A binder for this site has to cover exposed hydrophobic side chains on helices while also satisfying the backbone groups and charged residues around them. The target is an HTH luxR-type domain-containing protein from an Acidobacteriota bacterium, and the binder is a nanobody, numbered sequentially along its chain.

Target: MQASRQLGHTSVGDGRGPKMGNTSRHIDLTPRERDVVRGVVAGWKNRQMAQEFGLTEQAVKNVLSNVYHKCHVRNRLELAMFAMRHHLVPD

Starting nanobody: EVQLVESGGGLVQAGGSLRLSCVASGINISGHILAWYRQPPGNERDWVATIYEGSKIYADSVKGRFTVSRDNAKNTLYLQMNSLEPEDTATYYCWDLNTEIWGQGTLVTVSS

Modelled complex:
Amino acid sequence: MQASRQLGHTSVGDGRGPKMGNTSRHIDLTPRERDVVRGVVAGWKNRQMAQEFGLTEQAVKNVLSNVYHKCHVRNRLELAMFAMRHHLVPD
Amino acid sequence: EVQLVESGGGLVQAGGSLRLSCVASGINISGHILAWYRQPPGNERDWVATIYEGSKIYADSVKGRFTVSRDNAKNTLYLQMNSLEPEDTATYYCWDLNTEIWGQGTLVTVSS
């Protein structure tokens, strides 16, 4: 997958993630974590995200593990649905 | 037996509009997270948009010009494409993230 360079390089840019809209849970994602979540909602596999973001596949796995913990989800499909429902990656 | 079938592609002048449809059969896509991709000639597939429930997110290159939507009663995903540019020329695919099933694709050609 060769997504547009704009998708991965120009994430929202600061470490103070936006407050989640309609949930009682406050989740602060780092810029790198937001990039990876954006890749997940774009349906990218770990290799595609690694290529797009200039990371190793292991680095992507580590970021995903942290995001899974923060969001209390078990896998990438649950993360994608959670992220879309709670607007973790503003459009 | 499970299929996603895209339609609505064709030849259109720059600045024009097209609406693509993706009809699912053999599965119910209600509650699924769905996406559009496109593959320009000679290039890899690029992500275009994702929809889940009422939430939508777009690639930067199409924001403001394309709108993804769904009609669960018709088991159908849509992509409204406005202000088309020659760089939008591609085969467009729908993808169901829940099942990891791709459609067959529909060709969109935008001429200047």
């Amino acid at each position: 997958m060769q997504a547009s360079r704009q998708l991965g390089h120009t994430s929202v840019g600061d470490g103070r993630g936006p407050k989640m809209g309609n949930t009682s849970r406050h989740i602060d994602l780092t810029p790198r974590e937001r990039d990876v979540v954006r890749g997940v909602v774009a349906g990218w596999k770990n290799r595609q995200m690694a290529q797009e973001f200039g990371l190793t596949e292991q680095a992507v796995k580590n970021v995903l593990s942290n995001v899974y913990h923060k969001c209390h989800v078990r896998n990438r499909l649950e993360l994608a649905m959670f992220a879309m429902r709670h607007h973790l990656v503003p459009d | 037996e499970v299929q996603l079938v895209e339609s609505g592609g064709g030849l259109v002048q720059a600045g024009g509009s097209l609406r693509l449809s993706c009809v699912a059969s053999g599965i119910n896509i209600s509650g699924h997270i769905l996406a559009w991709y496109r593959q320009p000639p000679g290039n890899e597939r690029d992500w275009v948009a994702t929809i889940y429930e009422g939430s939508k997110i777009y690639a930067d290159s199409v924001k403001g010009r394309f709108t993804v939507s769904r009609d669960n009663a018709k088991n159908t995903l849509y992509l409204q494409m406005n202000s088309l540019e020659p760089e939008d020329t591609a085969t467009y695919y729908c993808w169901d993230l829940n099942t990891e099933i791709w459609g067959q694709g529909t060709l969109v050609t935008v001429s200047s």

All structures and outcomes here are computed predictions, and real binding may differ.

The target offers hydrophobic V41, L77, A80, M81 and M84, bordered by charged R38, R85 and D91. The nanobody meets them with its binding loops (CDR1, CDR2 and CDR3) and part of its framework. Each design edits the incumbent, the best binder so far.

## Design 1: the CDR2 loop

Q: Will Y52H+S55G+K56Q let the binder engage the target more strongly?

A: No, far less strongly, by prediction. The incumbent's Y52 lies against target M81, M84 and R85 and hydrogen-bonds to R85, while its S55 bonds to the M84 backbone. Binder K56 only grazes the target. The edited nanobody cannot be placed reliably, perhaps because it gives up both a large ring and the serine hydroxyl.

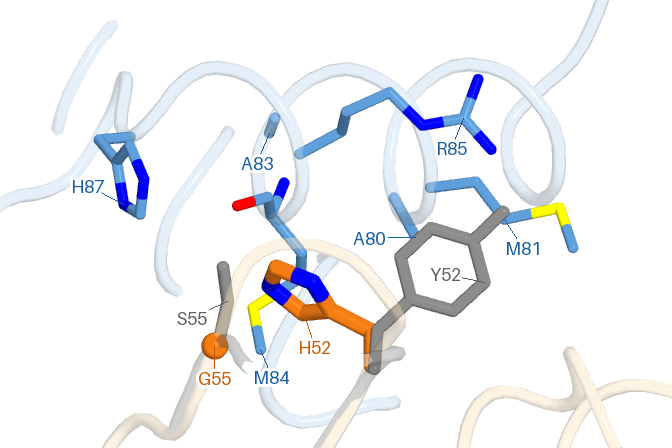
Y52H and S55G on the earlier pose near target M81, M84 and R85, with old side chains gray, new ones orange and target residues blue. Here and below, any dashes link polar atoms that lie close in one sampled model; only those that persist from model to model count as bonds in the text.

## Design 2: serine to tyrosine

Q: Is this binder improved by S55Y+E100Q?

A: It appears not; predicted binding worsens. Y55 rests against target M84 and R85 but lacks serine's hydrogen bond to the M84 backbone, and binder I57 loses touch with M84 and D91. The ring may be too bulky here. Position 100 makes no lasting contact either way.

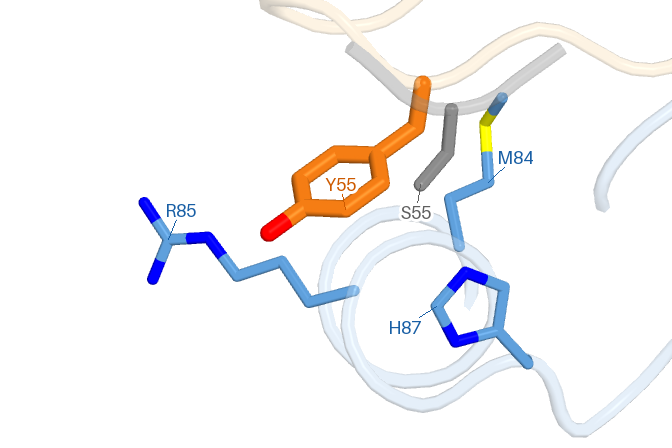
S55Y beside target M84, R85 and H87.

## Design 3: conservative swaps

Q: Suppose I33L+Y52F were present. Would this become a poorer binder?

A: No, it is modelled as about as good as before, and the incumbent stays. Leucine covers target A80 and M81 as isoleucine does. Phenylalanine keeps tyrosine's packing without the hydrogen bond to target R85, suggesting that the ring matters more than its hydroxyl.

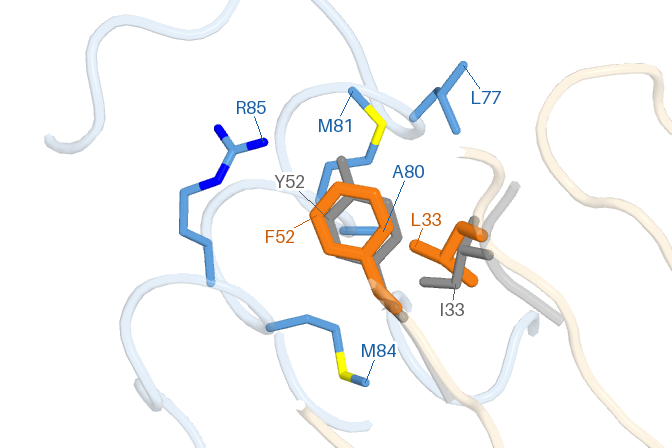
I33L and Y52F with target A80, M81, M84 and R85.

## Design 4: CDR2 and CDR3 together

Q: Does Y52F+I57V+L97F leave affinity intact?

A: No, predicted affinity actually increases, making this the incumbent. Where L97 only brushes the target, F97 lies against its V40, L77 and A80. The smaller V57 keeps target V41 and M84 but releases R38, V89 and D91, while F52 preserves the ring contacts. Extra hydrophobic burial at 97 is a plausible explanation, though no edit is isolated.

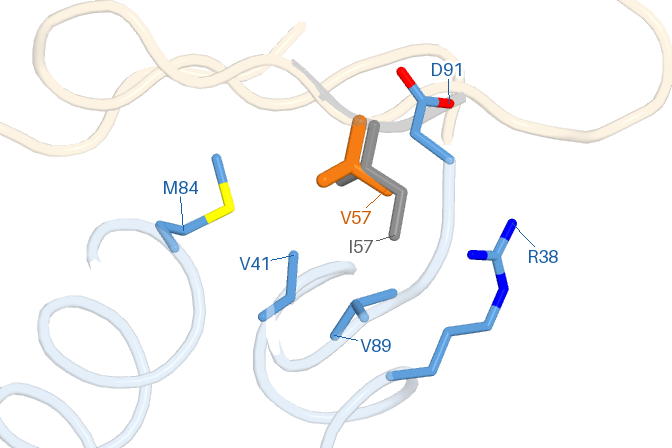
I57V among target R38, V41, M84, V89 and D91.

## Design 5: charge and size

Q: Will I33E+V57L+F97W strengthen the binder's hold?

A: No, the computed hold is much weaker, with no dependable bound arrangement. The incumbent's I33 sits on target A80 and M81, where a glutamate would probably shed water without finding a countercharge. Enlarging binder positions 57 and 97 may add crowding.

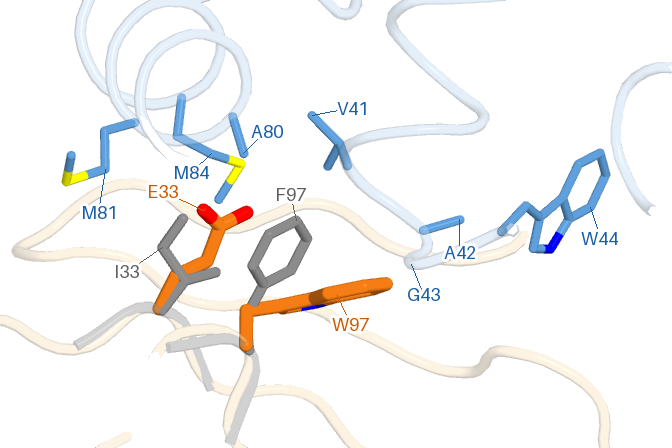
I33E and F97W on the earlier pose, near target G43, W44, A80 and M81.

## Design 6: moving a ring

Q: Is the binder improved by I33F+F52L+S55G?

A: It appears not; expected binding worsens sharply, and no trustworthy complex emerges. The original side chains cover the target helix from A80 to R85. Glycine cannot supply serine's side-chain bond to the M84 backbone, but the reshaped packing at binder 33 and 52 could matter as much.

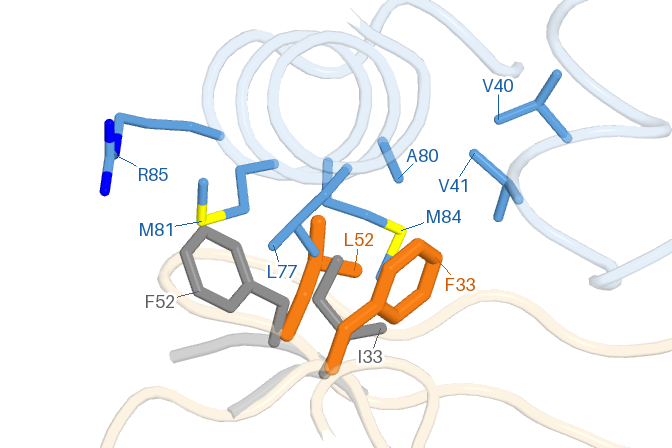
I33F and F52L on the earlier pose, beside target A80, M81, M84 and R85.

## Design 7: leucine and methionine

Q: Suppose I33L+N98M were present. Would binding be poorer?

A: No, it is predicted to be better, and both edits carry forward. M98 keeps asparagine's contact with target L77 and also reaches M81, a natural match for a flexible, nonpolar chain. L33 still covers target A80 and M81, while binder F97 shifts from V40, L77 and A80 to G43. Since I33L belongs to the neutral design 3, methionine seems the likelier contributor, though it is not tested alone.

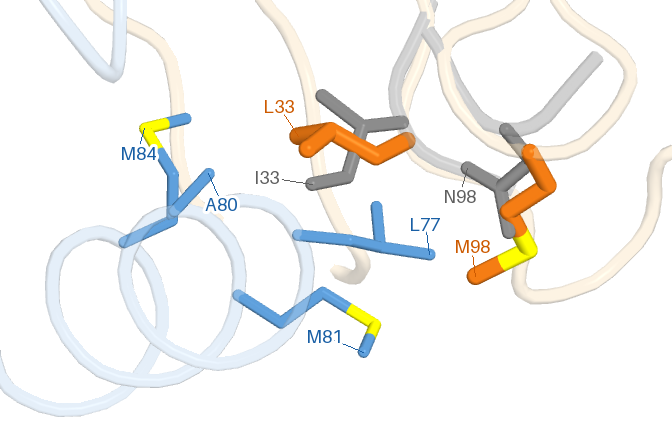
I33L and N98M with target L77, A80 and M81.

## Design 8: smaller side chains

Q: Does L33V+T50S+F97L preserve affinity?

A: No, computed affinity drops steeply. V33 scarcely reaches target A80 and M81. S50 keeps the hydrogen bond to the target's V41 backbone but, lacking threonine's methyl, stops packing against that residue. L97 gives up target G43. Together, the smaller side chains seem to leave the interface underfilled.

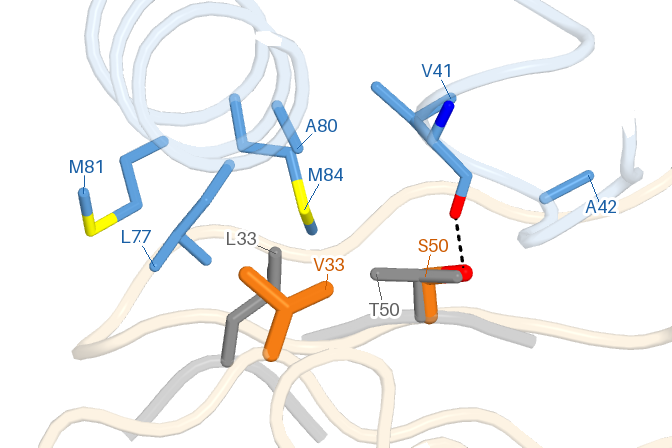
L33V and T50S near target V41, A80, M81 and M84.

## Design 9: tryptophan in CDR1

Q: Will L33W+F52I make the binder engage more strongly?

A: No, far less strongly in the prediction, which finds no convincing placement. Tryptophan may overfill leucine's spot on target A80 and M81, while branched isoleucine may fail to replace the flat ring lying on M81, M84 and R85.

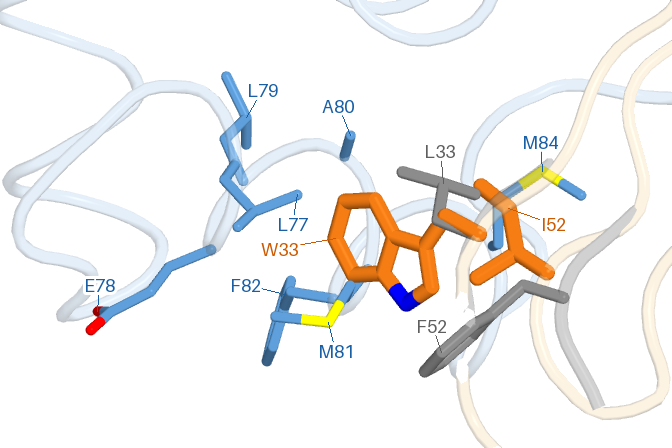
L33W and F52I on the earlier pose, near target L77, A80, M81 and M84.

## Design 10: larger side chains

Q: Is the binder improved by L33F+V57I+F97Y?

A: It appears not; modelled binding is much worse. F33 adds target L77 and M84 to its contacts, and I57 touches the same residues as valine. However, Y97 leaves target G43, binder T50 loses its bond to the V41 backbone, and binder M98 loses L77. Added bulk may be displacing neighbouring contacts.

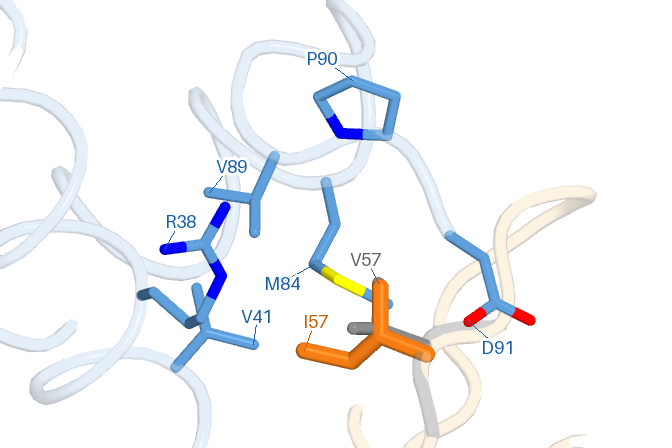
V57I beside target V41, M84 and V89.

## Design 11: revisiting starting residues

Q: Suppose V57I+F97L were present. Would this be a poorer binder?

A: Yes, a far poorer one is predicted. I57 regains target R38 and D91, L97 trades target G43 for L77, and binder K63 loses its hydrogen bond to the D91 backbone. These contacts do not readily explain so large a drop, but the result suggests that V57, F97 or both matter.

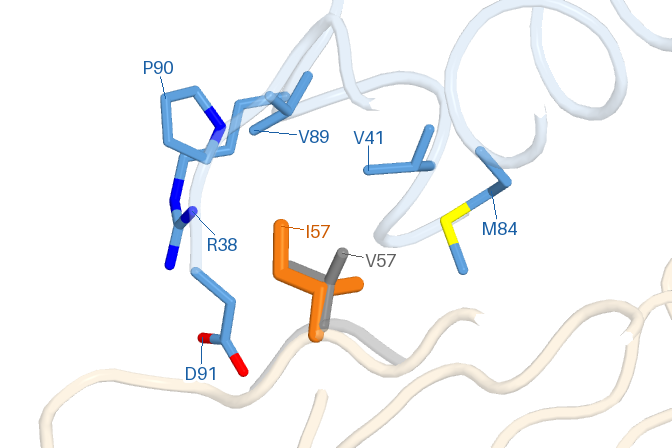
V57I with target R38, V41, M84, V89 and D91.

## Design 12: polar substitutions

Q: Does N28T+I51N+Y58H leave affinity unchanged?

A: No, expected affinity rises, and this becomes the incumbent. Y58 bonds through its backbone to target R38. H58 keeps that link and engages target D91 through both backbone and side chain, as histidine can donate a hydrogen bond to a carboxylate. This may explain the gain, though the edits are not separated. Before and after, binder position 28 has no stable contact and 51 only skims target M84.

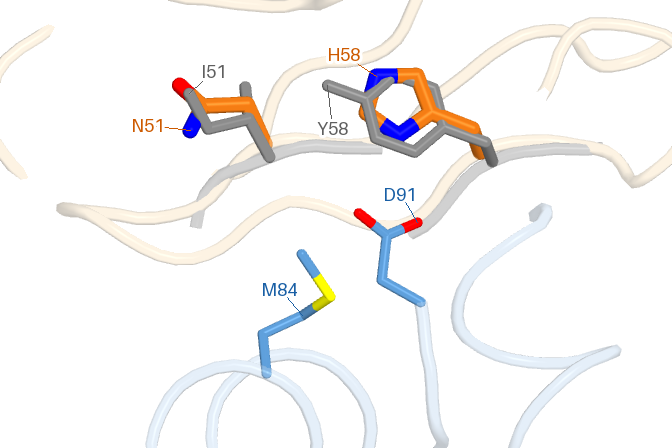
Y58H and I51N near target M84 and D91, with the old binder laid onto the new pose.

## Design 13: along CDR2

Q: Will N51I+S55G+V57L tighten binding?

A: No, predicted binding is far weaker, and the bound position is uncertain. In the incumbent, N51 grazes target M84, V57 rests on it and S55 bonds to its backbone. As in designs 1 and 6, glycine removes that serine and may loosen the loop, although other edits always accompany it.

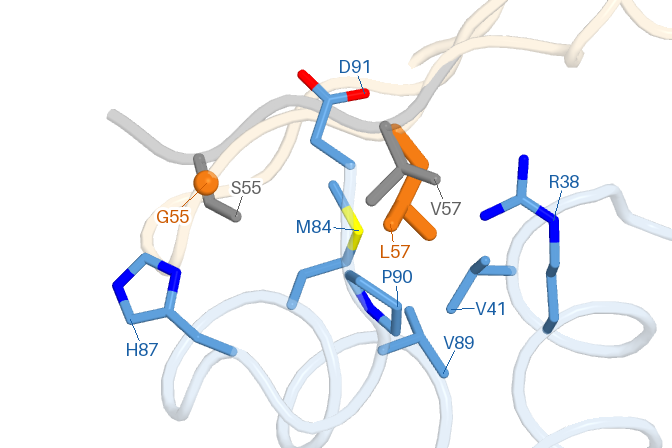
S55G and V57L on the earlier pose, near target V41, M84, H87 and V89.

## Design 14: both ends of the site

Q: Is the binder improved by N51S+H58Y+F97M?

A: It appears not; computed binding worsens. Y58 loses histidine's hydrogen bonds to target D91, and M97 contacts target L77 and A80 instead of G43. S51 stays marginal. The new hydrophobic contacts apparently do not repay what is lost.

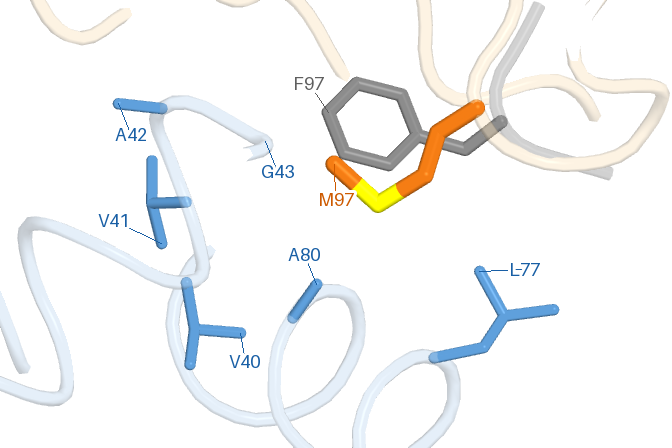
F97M with target G43, L77 and A80.

## Design 15: methionine and glutamate

Q: Suppose T50M+F97E were present. Would binding suffer?

A: Yes, severely, according to a prediction that yields no reliable complex. The incumbent's T50 fits against target V41 and M84 and bonds to the V41 backbone; methionine is longer and has no hydroxyl. Glutamate puts a charge where a ring covers target G43. Either could be responsible.

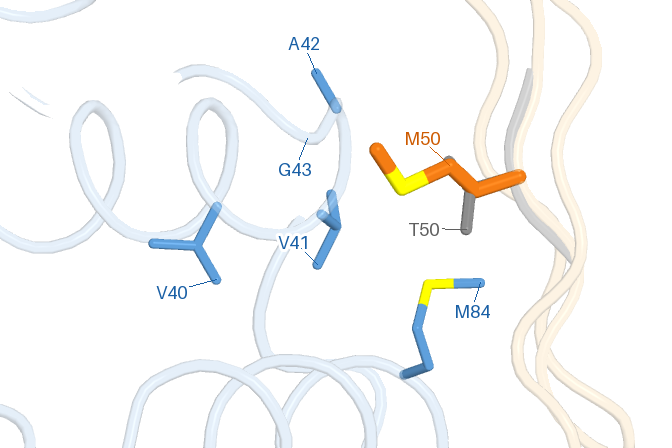
T50M on the earlier pose, beside target V41, A42 and M84.

## Design 16: a pair of leucines

Q: Does V57L+F97L leave affinity intact?

A: No, modelled affinity falls a long way. Where valine rests only on target M84, L57 also reaches R38, V41, V89 and D91, and L97 exchanges target G43 for L77. As in design 11, wider contact at 57 accompanies a worse result, so the fit there, or the ring at 97, may count for more.

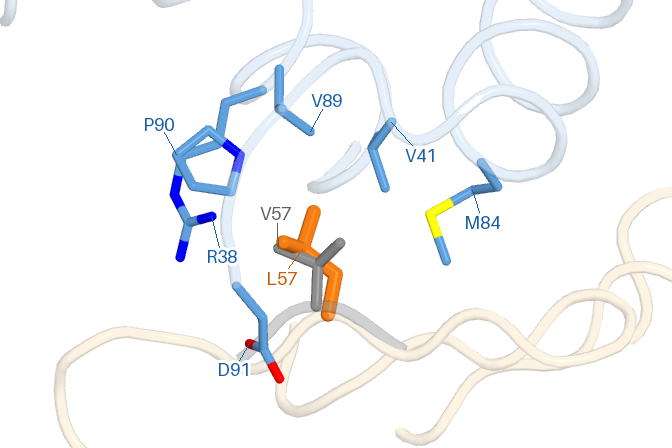
V57L among target R38, V41, M84, V89 and D91.

## What this target wants

The best overall is design 12, predicted to bind far better than the start. It carries N28T+I33L+I51N+Y52F+I57V+Y58H+L97F+N98M.

Final nanobody: EVQLVESGGGLVQAGGSLRLSCVASGITISGHLLAWYRQPPGNERDWVATNFEGSKVHADSVKGRFTVSRDNAKNTLYLQMNSLEPEDTATYYCWDFMTEIWGQGTLVTVSS

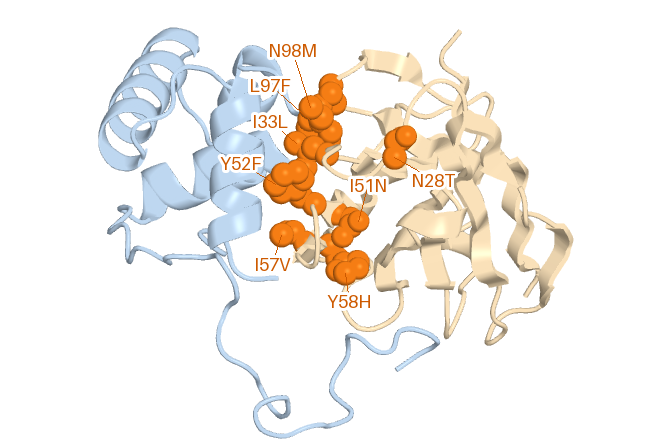
The final complex, with the target pale blue, the binder pale orange and side chains that differ from the start as orange spheres.

The predictions favor well-sized hydrophobic side chains: leucine or isoleucine at binder 33 over target A80 and M81, phenylalanine or tyrosine at 52 against M81, M84 and R85, and methionine at 98 across L77 and M81. They also favor valine at 57, on target M84, paired with phenylalanine at 97, on target G43.

Around that core, they favor small hydroxyl side chains, T50 and S55, bonding to the target backbone at V41 and M84, and histidine at 58 facing target D91. Binder Y37 and W47 meet target A42, while E53 and D60 form salt bridges with target R85 and R38 respectively, though no edit tests these positions.

The predictions disfavor designs with glutamate at binder 33 or 97, aromatics or valine at 33, an aliphatic residue at 52, a larger residue at 57, or replacements for T50, S55 or F97. Because every design combines edits, these are inferred preferences, and they point toward a close fit over simply touching more of the target.